# A nanobody against the helices and loops of a response regulator

The target, a two-component system response regulator from Hyellaceae (possibly a single domain of the protein), posed a problem of mixed chemistry. At the site in question, helices displayed aromatic and aliphatic side chains among charged ones, while the adjoining loops offered polar side chains and exposed backbone. A binder had to cover the greasy surface while supplying partners for the polar groups it took away from water. All structures and effects described here were predicted, and none rests on a binding measurement.

Target sequence: MKNLLIVEDSFIDLNNFIPLFLRKGFNVLITRSGAEALRIIENSPPDIILLDVILPDISGFNVCQRLKQKAATKNIPVVICSIRKSEIEQFWGLKIGANAYLTKPVGQENLVNTIDRLVA

Starting nanobody (VHH) sequence: QVQLQESGGGLVQAGGSLRLSCAASGSIFSDDFMGWYRQAPGKEREFVAAINWDGLAGYADSVKGRFTISRDNAKNTVYLQMNSLKPEDTAVYYCAVVPTRTKDDNYWGQGTQVTVSS

In silico complex, binder last:
Amino acid sequence: MKNLLIVEDSFIDLNNFIPLFLRKGFNVLITRSGAEALRIIENSPPDIILLDVILPDISGFNVCQRLKQKAATKNIPVVICSIRKSEIEQFWGLKIGANAYLTKPVGQENLVNTIDRLVA
Amino acid sequence: QVQLQESGGGLVQAGGSLRLSCAASGSIFSDDFMGWYRQAPGKEREFVAAINWDGLAGYADSVKGRFTISRDNAKNTVYLQMNSLKPEDTAVYYCAVVPTRTKDDNYWGQGTQVTVSS
Repeated sequence: MKNLLIVEDSFIDLNNFIPLFLRKGFNVLITRSGAEALRIIENSPPDIILLDVILPDISGFNVCQRLKQKAATKNIPVVICSIRKSEIEQFWGLKIGANAYLTKPVGQENLVNTIDRLVA
Repeated sequence: QVQLQESGGGLVQAGGSLRLSCAASGSIFSDDFMGWYRQAPGKEREFVAAINWDGLAGYADSVKGRFTISRDNAKNTVYLQMNSLKPEDTAVYYCAVVPTRTKDDNYWGQGTQVTVSS
């Protein structure tokens, strides 16, 4: 059973994501802040991270960059999924090391296929 | 609220150099991106260069190798060093702050004219 960490502040998006990945057989862990996400990942590394950019304390870009700069966490796949969709934000997501960048609204098939490909 | 003021534009001959500056004031988070866009008459505004809080820079293909972006976080200022200028670089250059913690649209400066004569 694979561990998926969802880092997301929106209750609407969490209500969409949690049932989807429970049906796919993931063990789903949730946090709503970037700092808490970094603590959780350090203590119990997940198999894959679904990460929003807009978080209450630090941006998801900053979270992703920190993870990719550390040997202990750099190999954990990070999927950014966010309403921030401009060309420069997508460019930065990939340049700092995100393994995929998906823009909301995201189709369930696209989201699941992306996560399945990266966690395999 | 973020306010951006560009400077350093002007008229230069092809092959010449200019250095643009953009001073930012207001509520800027350290992990917001800063960058430069340009708009030539009759064209859409296009990306030129951007830099993150850590100094990692990215460039449009058309300017790579000729332009260098840098950032002074203590002054909330971003610079664009433009070398080997070509007439096709002629445009109004806009400084931008790309928010990463809010849903706000980008913040834009008023622009500075760069004109490259042949």

Residues are numbered sequentially along each chain, without an antibody numbering scheme. In the starting model, the nanobody's CDR2 and nearby framework lay against the target's helical residues, including Q65, I88 and W92. CDR1 reached the target's S59, F61 and W92, and CDR3 ran along the loops bearing D57 and R84. Each round made one mutation in the current lead, which was at first the starting design, and was judged against that lead.

## CDR3 along the target's loops

Round 1 made R101Y in CDR3, where the arginine formed a hydrogen bond to the backbone of the target's D57. Computed binding went down, and the mutation was dropped. The variant could not be placed on the target with confidence, so its contacts were unknown. A long, flexible, positively charged donor probably suited this acidic loop better than a stiff aromatic ring.

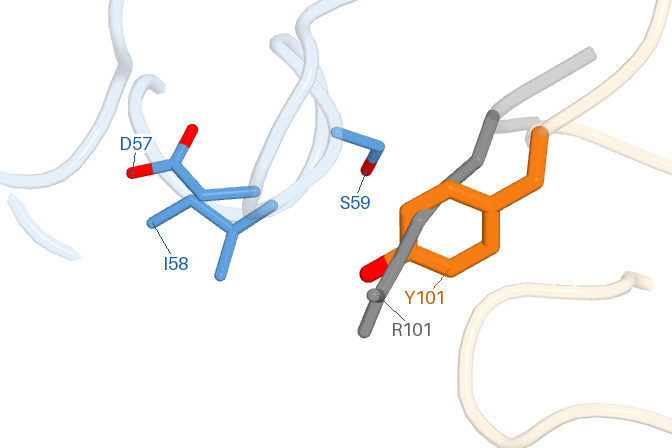
R101Y beside the target's D57, I58 and S59, with the old side chain in gray, the new one in orange and target residues in blue. Each close-up shows one of several predicted models, with close polar atoms joined by dashes; some don't hold up in repeat predictions, and the text doesn't count them.

In round 2, D104Y replaced a CDR3 aspartate that shared a backbone hydrogen bond with the target's R84. The change was predicted to impair binding and was set aside. No reliable model of the complex emerged. Although a backbone bond does not call for a particular side chain, the aspartate may have shaped the loop or offered a favorable charge near the arginine.

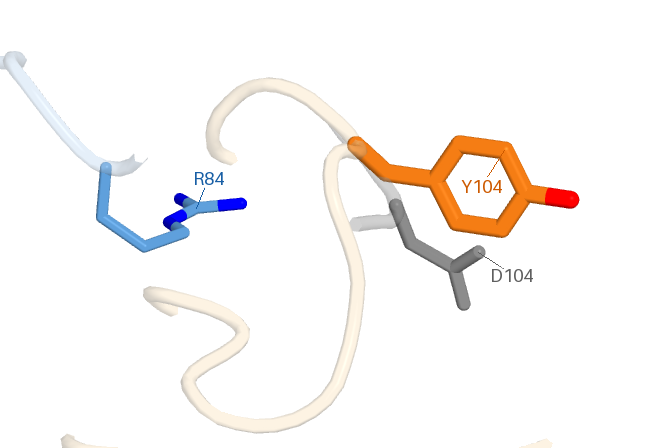
Position 104 of the binder, showing D104Y and the target's R84.

Round 3 tested N106P, farther along CDR3, at an asparagine that only grazed the target's R84. Computed binding stayed about level, and the lead kept its asparagine. The proline made no persistent contact with the target, suggesting that little had been lost or gained at this edge of the interface.

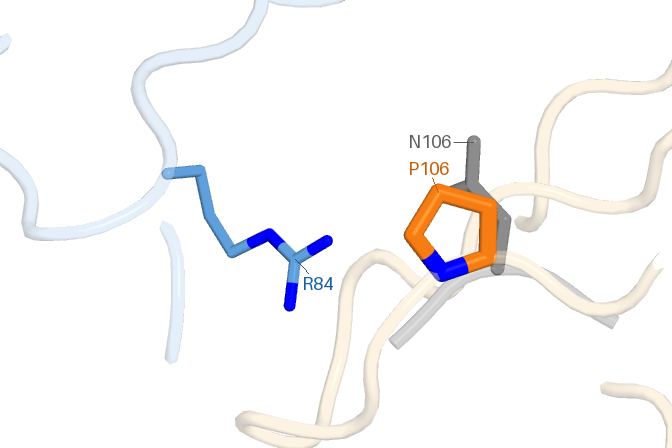
The N106P mutation, drawn with R84 of the target.

The mutation in round 4 was T100P, at a CDR3 threonine that rested against the target's F61. Computed binding went up, and this variant became the current lead. The proline lay against both S59 and F61. Elsewhere, the binder's framework gained contacts: Y37 met the target's I88 and hydrogen-bonded to its backbone, and F47 reached the target's F91. Proline offers a nonpolar ring to an aromatic neighbor and restricts its own backbone, so it plausibly improved the local fit while steadying the loop.

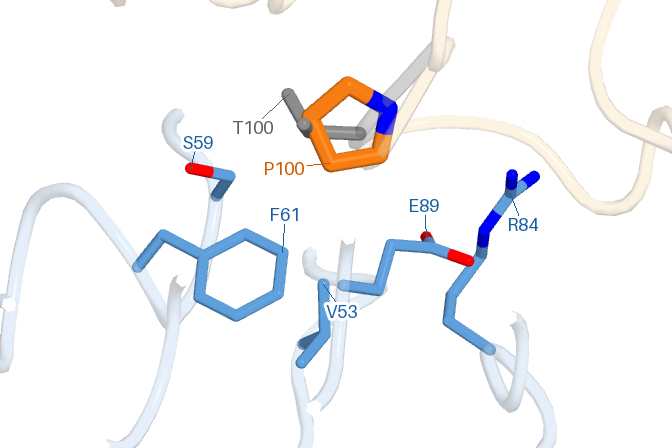
T100P among the target's V53, S59, F61, R84 and E89.

## The CDRs around W92, S59 and R84

Round 5 introduced A57W in CDR2, where the alanine made only glancing contact with the target's W92 and K95. Predicted binding fell, so alanine stayed. The tryptophan variant had no dependable bound arrangement. There may have been too little room for an indole between CDR2 and the target's helix.

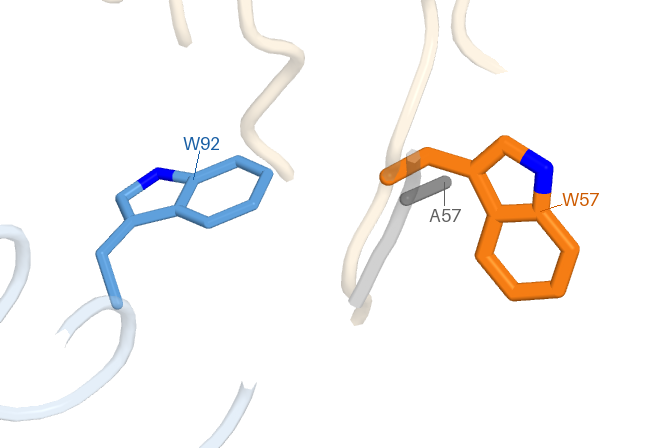
A57W in the binder, shown with the target's W92.

Round 6 turned to CDR1 with D31F. In the current lead, the aspartate sat against the target's S59 and hydrogen-bonded to its backbone and side chain, as well as to N62. Computed binding dropped sharply, and the variant was discarded. Its position on the target was uncertain. A phenyl ring cannot replace a carboxylate's hydrogen bonds, and it probably left these polar groups without a partner.

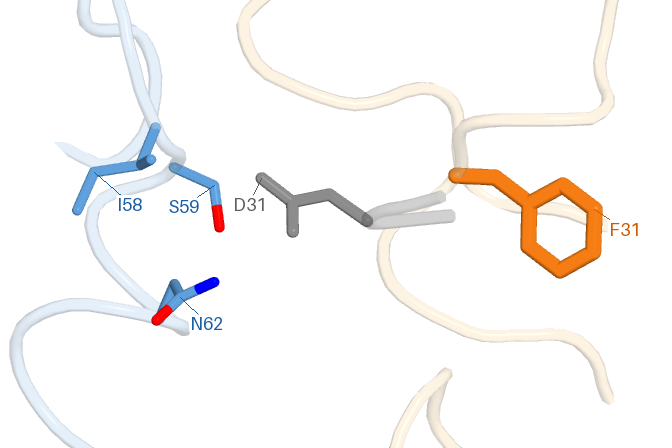
D31F near the target's I58, S59 and N62, with the variant superimposed on the earlier design's pose.

In round 7, P99G altered a CDR3 proline that touched the target's R84 and shared a backbone hydrogen bond with it. This was predicted to impair binding severely, and it was not kept. No convincing complex was obtained. Glycine removes the side chain and greatly widens the backbone's range of motion, which could have made the binding shape of the loop costlier to adopt.

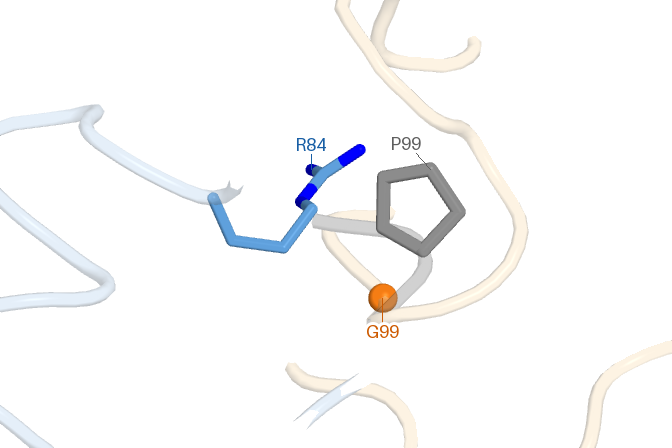
The P99G mutation next to the target's R84.

Round 8 returned to the binder's D31, the hydrogen-bonding partner of the target's S59 and N62, with D31S. Computed binding went down steeply, and aspartate was retained. This variant also lacked a trustworthy placement. Since neither a large nonpolar residue nor a small polar one had served here, bulk alone was an unlikely explanation. The site appeared to favor the reach, charge or paired oxygens of the carboxylate.

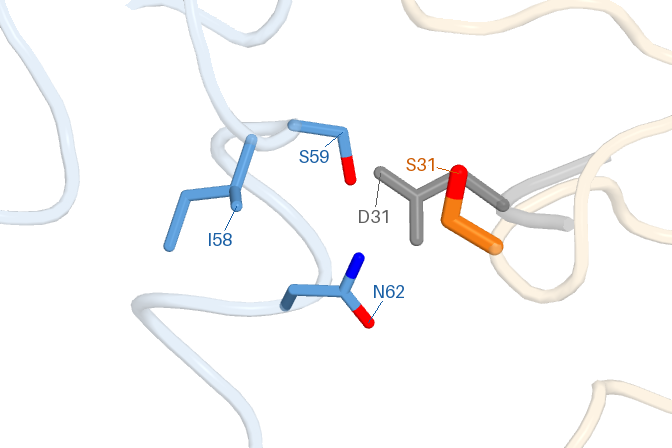
D31S with the target's I58, S59 and N62.

Round 9 placed lysine in CDR3 through P99K, again replacing the proline that lay against the target's R84 and bonded to it through the backbone. The mutation was predicted to improve binding and joined T100P in the current lead. K99 kept the backbone hydrogen bond, though it lost proline's close packing with R84. The binder's F47 gained contact with the target's E87, while in CDR2, W53 lost its contact with the target's N62 and D54 its hydrogen bond to Q65.

These shifts did not clearly explain the gain. Taken with the glycine result, they suggested that position 99 benefited from a side chain but did not need a ring. Lysine may have allowed a slightly different seating without making the loop as loose as glycine would.

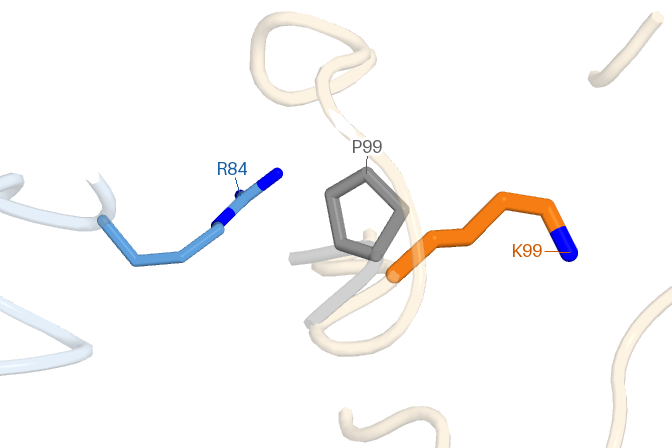
P99K alongside R84 of the target.

## The helical face and its bordering loops

Round 10 shortened a CDR2 residue with N52S. In the current lead, the asparagine leaned on the target's W92. Computed binding fell markedly, and the mutation was rejected. Serine still touched W92, so the contacts did not account for the loss. Asparagine might have supported the CDR2 turn, or been better able to reach the target's Q65, to which it had hydrogen-bonded in the starting model.

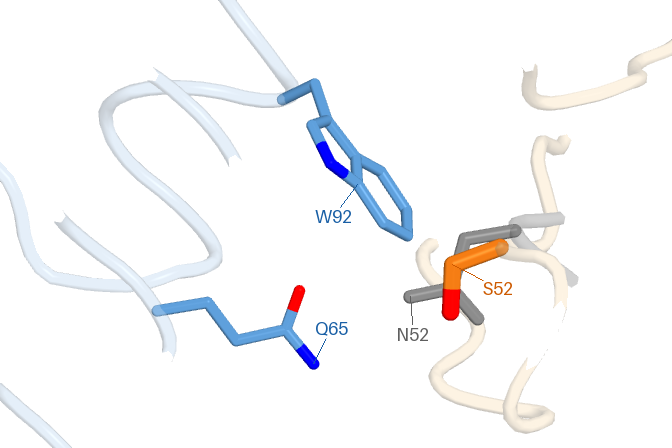
N52S, drawn with the target's Q65 and W92.

Round 11 applied R101Y to a lead that now carried P99K/T100P. Here the arginine stretched along the target's D57, I58 and S59 and hydrogen-bonded to the backbone of P56 and D57. The predicted loss of binding was large, and arginine remained. Once more the tyrosine variant had no well-defined position. The steeper penalty than in round 1 was consistent with the arginine's more extensive engagement, its guanidinium group being well suited to backbone carbonyls.

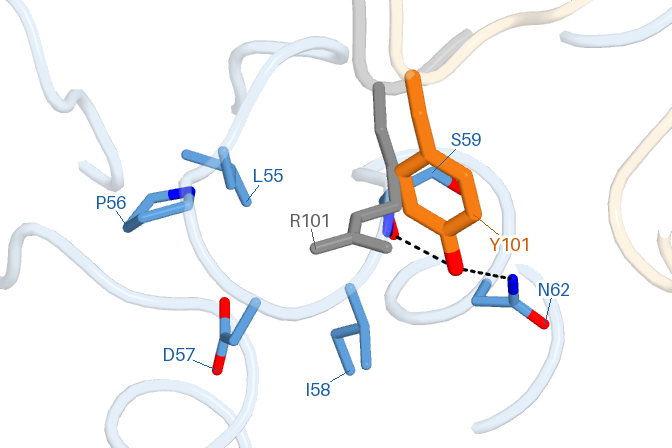
R101Y against the target's L55, P56, D57, I58, S59 and N62.

In round 12, G35R put a long side chain at the end of CDR1, where glycine just brushed the target's I88. Computed binding went far down, and the lead was unchanged. The complex could not be modelled with confidence. With the binder's Y37, F47, A50 and V98 already gathered around I88, arginine probably brought both crowding and charge into a largely nonpolar space.

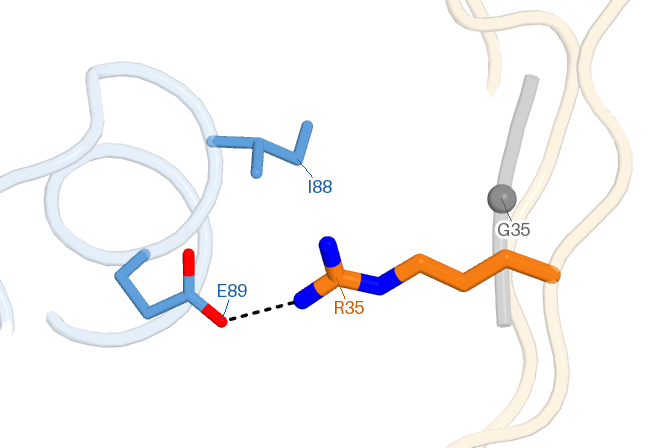
G35R near I88 and E89 of the target.

Round 13 made P100T, restoring the original threonine in place of the proline that lay against the target's S59 and F61. The reversion was predicted to impair binding greatly and was not adopted. It yielded no credible bound model, although threonine had been accommodated in the starting design. With lysine now at position 99, the reversion left neither position with a proline, so the loop may have depended more heavily on P100 for its shape.

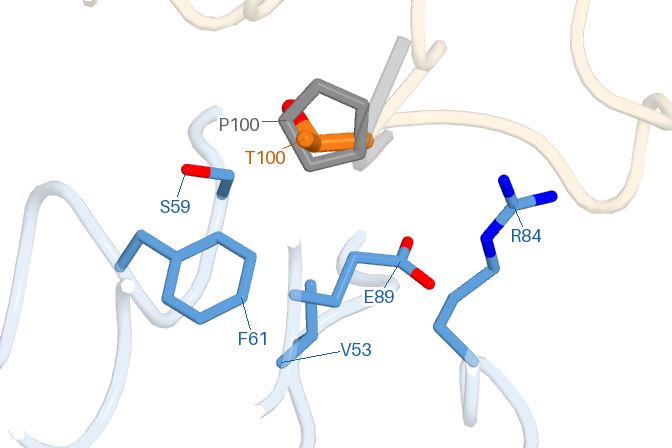
P100T surrounded by the target's V53, S59, F61, R84 and E89.

Round 14 examined F33L in CDR1. The phenylalanine sat amid the target's helices, touching F61, I88, E89 and W92. Computed binding went up substantially, and the variant took over as the current lead. Leucine kept the contacts with F61 and W92 and gave up those with I88 and E89. Meanwhile the binder's D31 gained contact with the target's I58, and F47 formed a backbone hydrogen bond with E87. The smaller side chain probably preserved the useful hydrophobic contact while letting its neighbors settle closer. A residue that touched more of the target had not necessarily fitted it better.

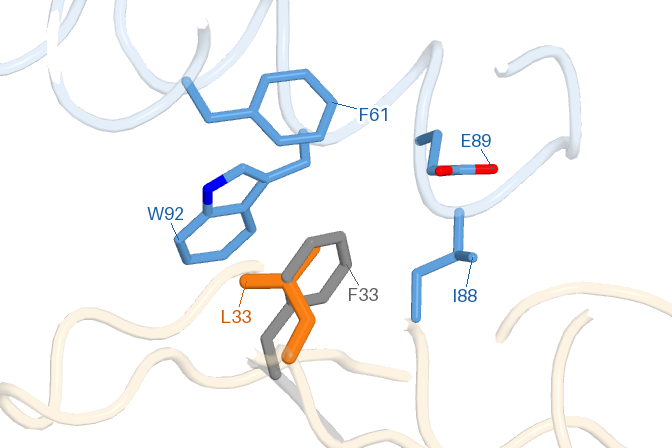
F33L amid the target's F61, I88, E89 and W92.

Round 15 tried G58R in CDR2, at a glycine in faint contact with the target's F91, W92 and K95. Computed binding declined sharply, so glycine was kept. The arginine did lie against W92 and K95, and it hydrogen-bonded to the K95 backbone. The binder's L56 also gained contact with the target's Q65, but F47 no longer packed against E87. The added contacts may have been outweighed by repulsion from the lysine or by disturbance of the framework's fit.

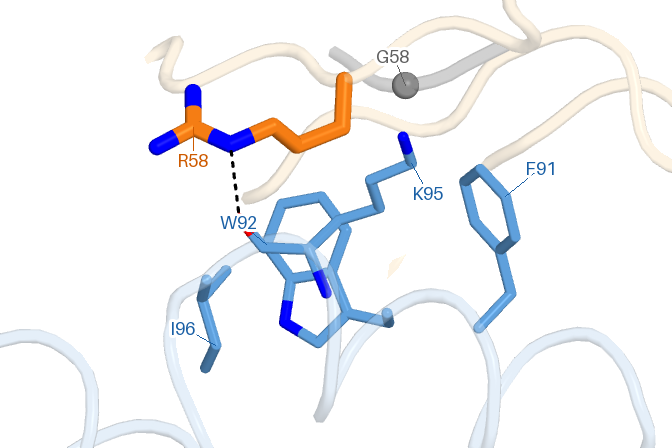
G58R facing the target's F91, W92, K95 and I96.

In round 16, T102V exchanged a hydroxyl for a methyl group at a CDR3 residue that shared a backbone hydrogen bond with the target's R84. It was predicted to impair binding and was not carried forward. Valine preserved that bond, leaving no obvious cause among the contacts. Because the two side chains are similar in shape, the hydroxyl may have mattered for solvation or for the loop's own structure.

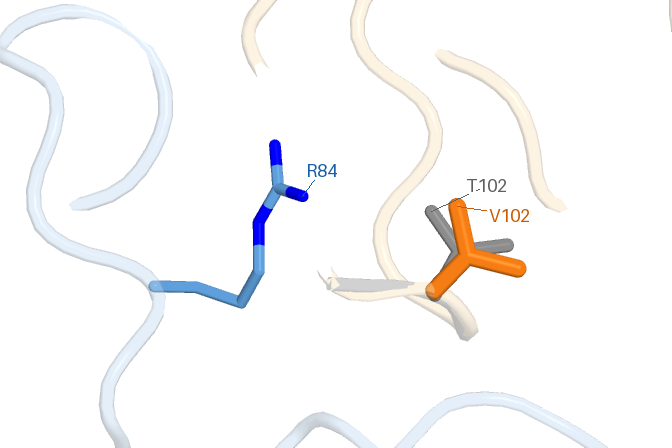
The T102V mutation with the target's R84.

## The whole interface

The best design overall was the lead from round 14, carrying F33L/P99K/T100P. Its computed binding was far above that of the starting nanobody, and its interface was modelled with confidence.

Final sequence: QVQLQESGGGLVQAGGSLRLSCAASGSIFSDDLMGWYRQAPGKEREFVAAINWDGLAGYADSVKGRFTISRDNAKNTVYLQMNSLKPEDTAVYYCAVVKPRTKDDNYWGQGTQVTVSS

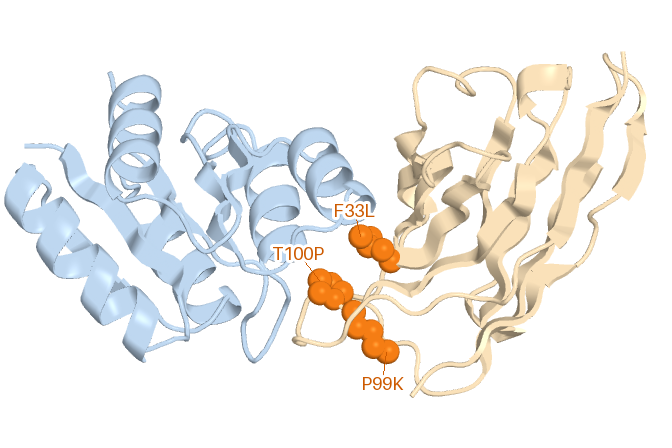
The complete final complex, with the target in pale blue, the binder in pale orange and the side chains that differ from the start as orange spheres.

On the target's helical face, the predictions favored closely fitted hydrophobic contact. The binder's L33 met F61 and W92, where leucine was preferred to phenylalanine, and P100 lay against S59 and F61. Its Y37, F47, A50 and V98 surrounded the target's I88, although those positions were never varied. Asparagine was preferred to serine at binder position 52, which in the final model touched W92 and hydrogen-bonded to Q65.

Along the target's loops, the predictions favored specific polar partners: aspartate at binder position 31 for S59 and neighboring N62, and arginine at 101 for the stretch from P56 to S59. The target's R84 was held through backbone hydrogen bonds with the binder's K99, T102 and D104, yet the side chains at those positions still mattered.

The predictions argued against large side chains at the binder's small residues G35, A57 and G58, against aromatic replacements for D31, R101 or D104, and against trimming D31 to serine or removing the T102 hydroxyl. They also disfavored glycine at 99 and the loss of proline at 100, changes likely to loosen CDR3.